# A nanobody against an Xre/MbcA/ParS-like antitoxin domain

The starting design is a 118-residue nanobody that sits with its CDR3 against a helical face of the target and its framework against a neighboring loop. The target is the antitoxin Xre/MbcA/ParS-like toxin-binding domain-containing protein from Rhodoferax ferrireducens.

Target sequence: MNSPKGTASPHDAAFDTLLAIAHQMLQDNADAQAMDFDVVTWLTTWIEQPLPALGGVTPASLMVTQAGVELVSDVLKSMASGAYR

Starting nanobody: QVQLVEYGGGSVQAGGYLRLSCVASGSISGFSQMGWYRQAPGKERELVASITSGGSTNYADSVKGRFTISRDNAKNTVYLQMNSLKPEDTAVYYCAARESEDLLTAYWGQGTQVTVSS

Predicted structure:
Amino acid sequence: MNSPKGTASPHDAAFDTLLAIAHQMLQDNADAQAMDFDVVTWLTTWIEQPLPALGGVTPASLMVTQAGVELVSDVLKSMASGAYR
Amino acid sequence: QVQLVEYGGGSVQAGGYLRLSCVASGSISGFSQMGWYRQAPGKERELVASITSGGSTNYADSVKGRFTISRDNAKNTVYLQMNSLKPEDTAVYYCAARESEDLLTAYWGQGTQVTVSS
Repeated sequence: MNSPKGTASPHDAAFDTLLAIAHQMLQDNADAQAMDFDVVTWLTTWIEQPLPALGGVTPASLMVTQAGVELVSDVLKSMASGAYR
Repeated sequence: QVQLVEYGGGSVQAGGYLRLSCVASGSISGFSQMGWYRQAPGKERELVASITSGGSTNYADSVKGRFTISRDNAKNTVYLQMNSLKPEDTAVYYCAARESEDLLTAYWGQGTQVTVSS
């Protein structure tokens, strides 16, 4: 499960993918400048939390396959779609 | 639904100090970030200080070395110690919080007035 910390691991690339999504979501859906915010720290914490949307597993545990990254990406994006009209 | 209530605002002479408290109606352990913002008349709201669940802090350049943010999870409270106050610190101070599980959900208090006279 845990990728080695070293050259270009898939887990590091997965984190970067999620980070780009989170940055875009803040730009699109929140006055993020008004609440100065460390997205990297938030995301680092979020991926280690068991989520009901994932049946109680952590995003980090799924970020070892492309399918898992896509599922986690969809959960993250759903925070923005829940705010649409 | 979490409510945030600010306490400790008031009037003080330049060079003085105040301590603001922000009391949450529920556990603050579920917030990834809490912070203090301020808005002076005719100005945009600006960050003053923030603190993460892991204890990392961030300060506006204008308050570094003078203001200190801290949290007390047992009391569901975040504090702002304001020392060496200047007239330009005069503003309404707002407490804000962001949930750990929802990147886009934030709560704001109603604000407390701080007035620093020269």

Numbering runs sequentially along each chain, with no antibody scheme. The structures, and whether each change helps or hurts binding, are computed and have not been checked by experiment.

The binder's Leu103 and Leu104 cover a hydrophobic patch that includes target Ala22, Met25, Leu26, Phe37, Trp42 and Ala80. In the target loop, Met35 is surrounded by binder Tyr37, Ala96, Arg98 and Trp108, while Phe37 meets binder Gln33 and Arg98. Each mutant is made from, and compared with, the best design so far, called the working design.

## Around target Met35

Changing arginine 98 to tryptophan in CDR3 is disfavored by the calculation. Arginine lies against target Met35 and Phe37, whereas the mutant cannot be placed reliably on the target. A rigid indole may not fit where a flexible chain does.

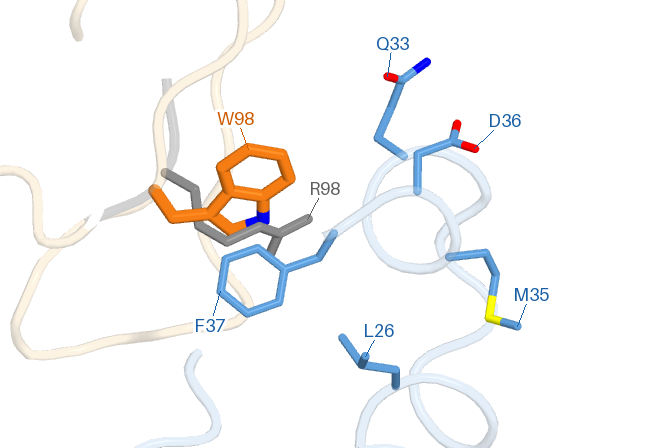
Arginine 98 to tryptophan near target Met35, Asp36 and Phe37, with the old side chain gray, the new one orange and target residues blue. The close-ups each come from a single predicted structure, whose polar contacts are dashed; the discussion ignores those that don't recur across predictions.

With alanine 106 changed to leucine, also in CDR3, predicted binding is stronger, and this becomes the working design. Alanine makes no consistent contact, but leucine reaches target Asp31, and binder Tyr37 gains a hydrogen bond to the Met35 backbone. The longer side chain probably fills a gap at the edge of the interface.

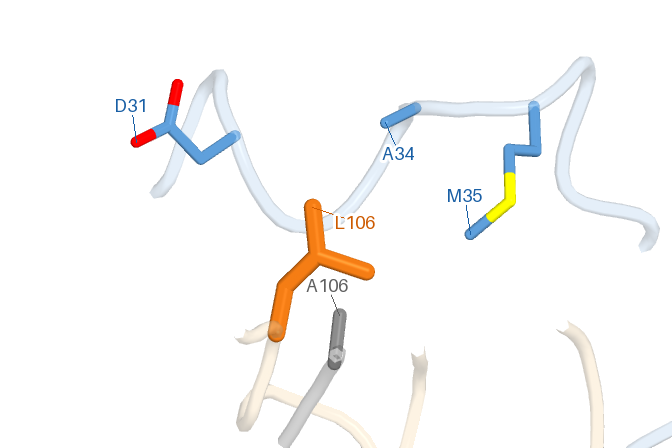
Alanine 106 to leucine, with target Asp31, Ala34 and Met35.

The mutant with glycine 35 changed to serine, in CDR1, scores below the working design. Glycine grazes target Met35, and serine holds no lasting contact. Binder Glu99 gains a backbone hydrogen bond to Trp42, but binder Gln33 and Tyr37 both lose Met35. Even a small side chain here may disturb the seat for that methionine.

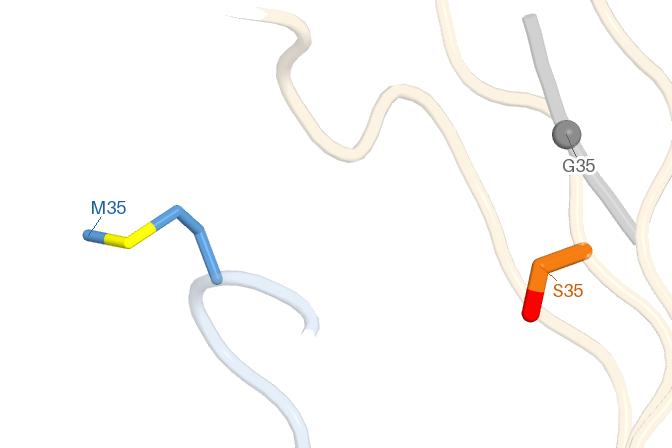
Glycine 35 to serine, with target Met35.

## The flanks of CDR3

Serine 50 to lysine in CDR2, combined with aspartate 102 to tyrosine in CDR3, is computed to be unfavorable. Ser50 rests on target Met35, and Asp102 brushes Trp42 and Met79. Both replacements are bulkier, but the mutant has no dependable bound structure, so neither can be singled out.

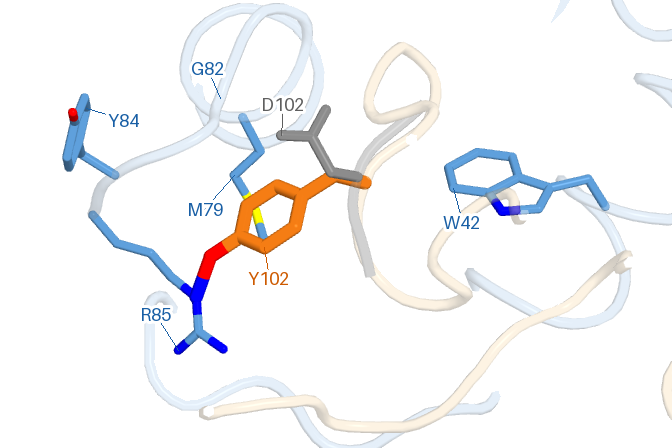
Aspartate 102 to tyrosine, with target Trp42, Met79, Tyr84 and Arg85.

Glutamate 101 to isoleucine leaves predicted binding about the same and is not kept. Glutamate only skims target Trp46 and Met79. Isoleucine lies against Gln49 and Leu51, and its backbone hydrogen-bonds to Trp46 and Tyr84. The contacts do not explain why these additions bring no gain.

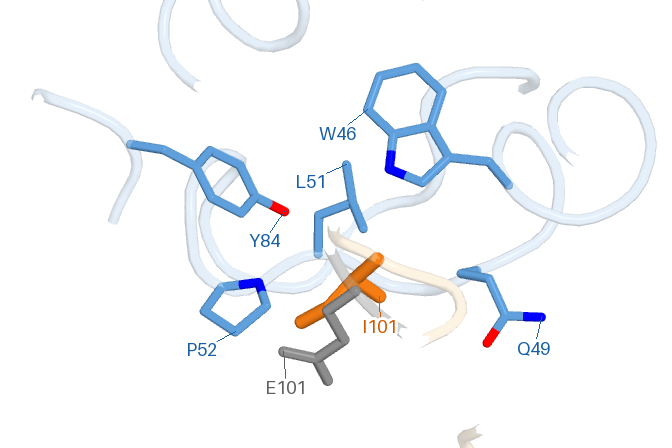
Glutamate 101 to isoleucine, with target Trp46, Gln49, Leu51 and Tyr84.

Leucine 106 to tyrosine is expected to reduce affinity. Leucine sits against target Asp31, while tyrosine leaves the binding position uncertain. Since leucine also beats alanine, this site seems to suit a medium-sized aliphatic group.

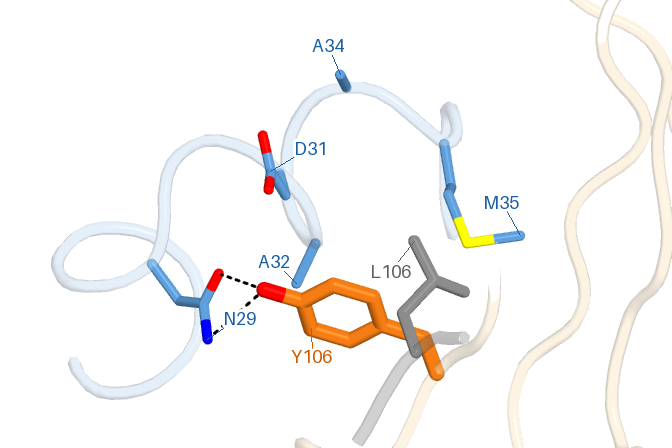
Leucine 106 to tyrosine, with target Asn29, Asp31, Ala32 and Met35.

Glutamate 101 to lysine together with aspartate 102 to asparagine is favored by the calculation, and both changes carry forward. Two acidic residues with marginal contacts give way to Lys101, whose backbone hydrogen-bonds to target Tyr84, and Asn102, which leans on Met79 and Tyr84. This comes despite binder Tyr37 losing its packing on Met35, and Leu103 losing Ala22 and Met25. Shedding negative charge may suit this acidic target, though the credit belongs to the pair.

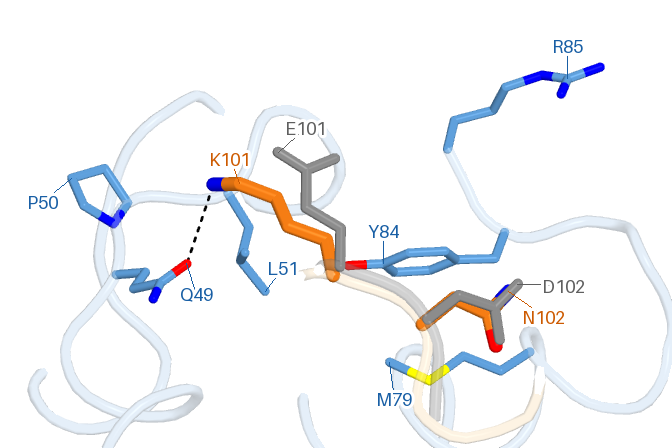
Glutamate 101 to lysine and aspartate 102 to asparagine, with target Gln49, Leu51, Met79 and Tyr84.

## CDR3 against the target's helices

Predicted binding is weaker when leucine 104 becomes isoleucine. Both touch target Met25 and Asn29, but isoleucine trades Ala80 for Ala32 and Met79. Although some packing returns elsewhere, binder Gln33 and Arg98 lose hydrogen bonds to the target backbone at Met35 and Ala34. Branching close to the main chain may shift how CDR3 sits.

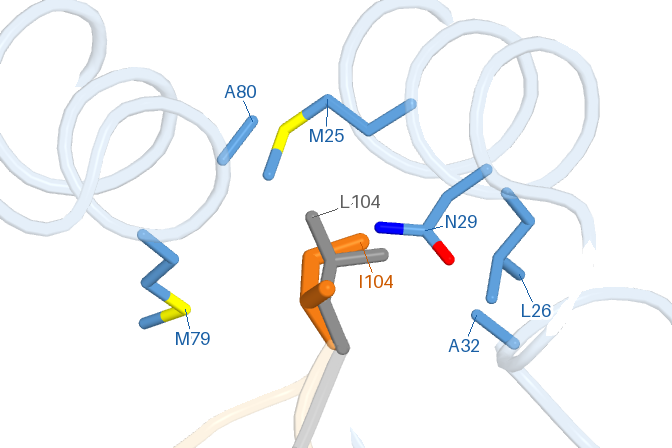
Leucine 104 to isoleucine, with target Met25, Asn29, Ala32, Met79 and Ala80.

Leucine 103 to tryptophan is expected to enhance affinity, and the working design takes it on. Tryptophan keeps leucine's contacts with target Leu26, Phe37, Trp42 and Met79 and extends to Ala22, Met25 and Val39. The binder's Leu104 backbone and Trp108 also gain hydrogen bonds to Asn29 and Asp31, respectively, while Ser100 loses its bond to Trp42. The patch apparently has room for more hydrophobic bulk than the leucines supply.

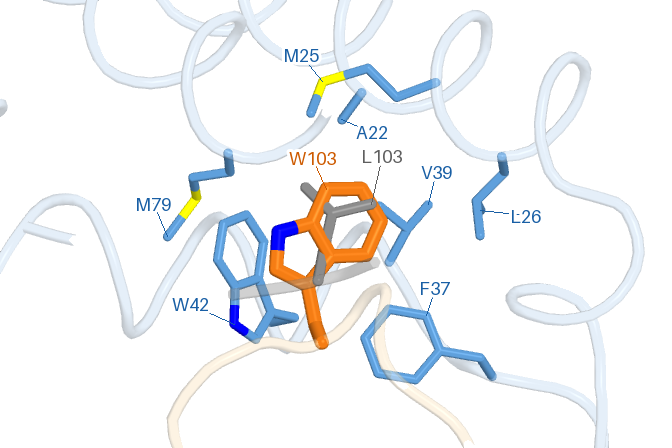
Leucine 103 to tryptophan, with target Ala22, Met25, Leu26, Phe37, Val39 and Trp42.

Tryptophan 103 to proline, paired with leucine 104 to isoleucine, scores far below the working design. Trp103 spans the patch, with Leu104 beside it on target Met25 and Ala80, and their replacements yield no trustworthy complex. Together they probably leave too little to fill the site.

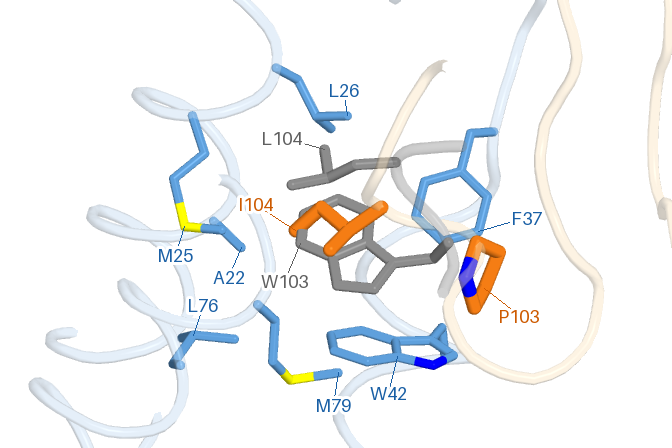
Tryptophan 103 to proline and leucine 104 to isoleucine, with target Ala22, Met25, Leu26, Phe37 and Trp42.

The calculation disfavors serine 100 to leucine combined with leucine 104 to isoleucine. Ser100 has no stable contact at this stage, and Leu100 adds only a backbone hydrogen bond to target Trp42. Ile104 keeps Met25 and Ala80 and gains Met79, but lacks leucine's backbone bond to Asn29. Binder Trp108 also loses its bond to Asp31. The result agrees with isoleucine's showing alone, though Leu100 may contribute.

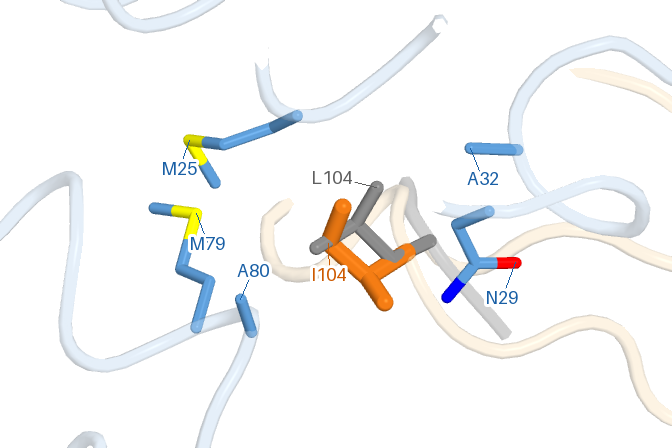
Leucine 104 to isoleucine, with target Met25, Asn29, Met79 and Ala80.

Asparagine 58 to serine in CDR2, along with leucine 104 to arginine, gives weaker predicted binding. Asn58 hydrogen-bonds to target Asp36, which the shorter serine hardly reaches. Arg104 retains leucine's contacts and adds, among others, a salt bridge to Asp28, while binder Trp103 slips off Ala22. The lost hydrogen bond or a charge beside the hydrophobic patch could each be the cost.

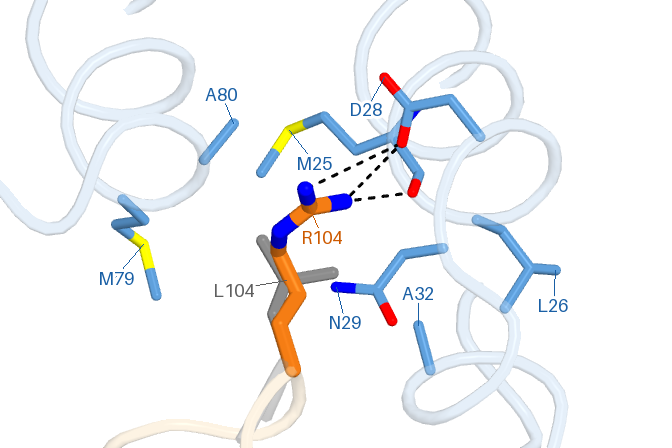
Leucine 104 to arginine, with target Met25, Asp28, Asn29, Ala32 and Ala80.

Methionine 34 to phenylalanine in CDR1, with leucine 104 to tryptophan, is computed to be favorable, and both are kept. Binder residue 34 only grazes target Met35 either way. Trp104 preserves Met25, Ala80 and the backbone bond to Asn29, and adds Met79. Along the target loop, binder Tyr37 moves its hydrogen bond from the Met35 backbone to that of Asp31, and Gln33 bonds to the Asp36 backbone as Asn58 lets go of that residue. The larger ring at 104 is a plausible cause, but this mutant does not isolate it.

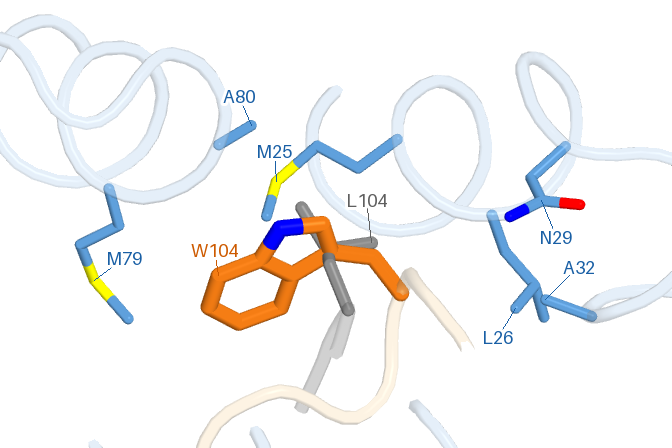
Leucine 104 to tryptophan, with target Met25, Asn29, Met79 and Ala80.

## CDR1 and the target loop

Changing the binder's glutamine 33 to methionine makes predicted binding much weaker. Both side chains lie against target Met35, but methionine cannot replace the amide's hydrogen bond to the Asp36 backbone. The salt bridge from framework Arg45 to target Asp31 also disappears, with only a new bond from binder Thr105 to Asn29 in return. Glutamine probably helps hold the target loop in register.

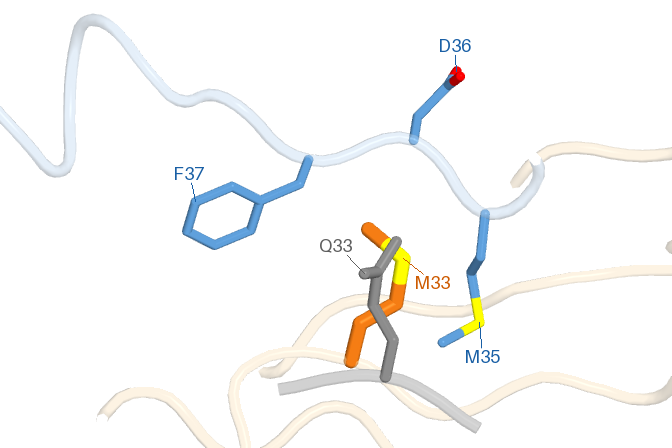
Glutamine 33 to methionine, with target Met35, Asp36 and Phe37.

Serine 32 to aspartate plus arginine 98 to lysine scores about level with the working design, which stays as it is. Asp32 settles on target Phe37, which serine only brushes. Lys98 keeps arginine's contact with Phe37 and its hydrogen bonds to the Ala32 and Met35 backbone. It also packs against Met35, but binder Ser50 and Leu106 lose that residue, so gains and losses may cancel.

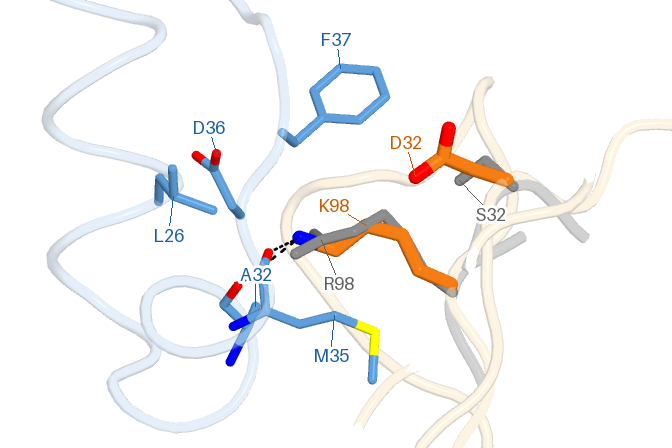
Serine 32 to aspartate and arginine 98 to lysine, with target Ala32, Met35, Asp36 and Phe37.

## The patch beside target Trp42

Tryptophan 103 to proline, now on its own, scores above the working design and is adopted. Proline keeps only target Phe37 and Trp42, but the neighboring Trp104 now reaches Ala22, Leu26, Phe37, Trp42 and Leu76 as well. Binder Ser100 regains its backbone bond to Trp42, and Asn102 packs on Met79 and bonds to its backbone. The patch seems to suit a single tryptophan, and proline may clear space and shape the turn for it. The earlier proline mutant had isoleucine at 104, with no large ring to take over.

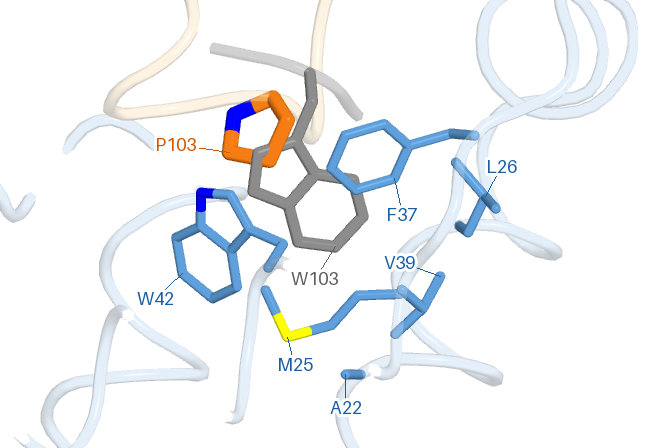
Tryptophan 103 to proline, with target Ala22, Met25, Leu26, Phe37, Val39 and Trp42.

Tryptophan 104 to isoleucine is disfavored by the calculation and is dropped. Isoleucine retains target Met25, Leu26, Met79, Ala80 and the backbone bond to Asn29, but loses Ala22, Phe37, Trp42 and Leu76. This supports the view that the indole is what fills the patch.

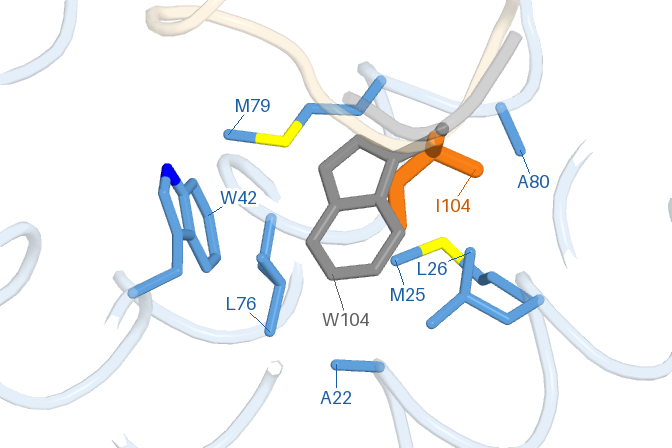
Tryptophan 104 to isoleucine, with target Ala22, Met25, Leu26, Trp42, Leu76 and Met79.

## What the target wants from a binder

The best design carries Phe34, Lys101, Asn102, Pro103, Trp104 and Leu106. It scores far above the start, and its interface is predicted with confidence.

Final nanobody: QVQLVEYGGGSVQAGGYLRLSCVASGSISGFSQFGWYRQAPGKERELVASITSGGSTNYADSVKGRFTISRDNAKNTVYLQMNSLKPEDTAVYYCAARESKNPWTLYWGQGTQVTVSS

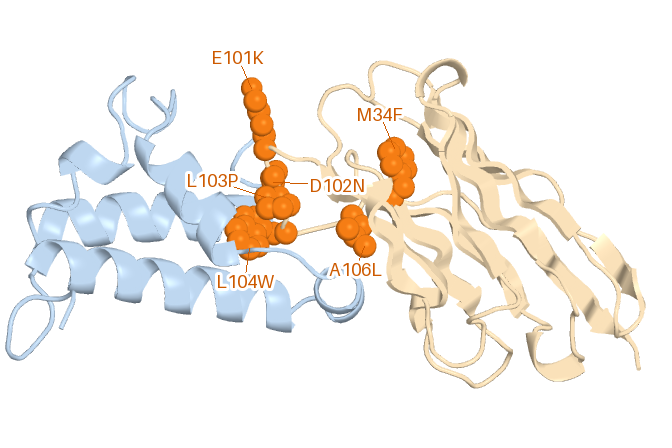
The final complex, with the target pale blue, the binder pale orange and side chains that differ from the start as orange spheres.

The predictions favor a large aromatic side chain in the patch lined by target Ala22, Met25, Leu26, Phe37, Trp42, Leu76, Met79 and Ala80, best supplied by binder Trp104 with Pro103 beside it. Lysine and asparagine at 101 and 102, tested as a pair, do better than the original acids.

Along the target loop, they favor polar side chains that bond to exposed backbone: binder Gln33, Tyr37 and a long basic residue at 98. Framework Arg45 pairs with target Asp31, while binder Leu47, Ser50 and Leu106 surround Met35.

The calculations argue against methionine at binder position 33, serine in place of Gly35, tryptophan at 98, tyrosine at 106 and isoleucine at 104. Proline at 103 is favored only where tryptophan at 104 is there to fill the patch.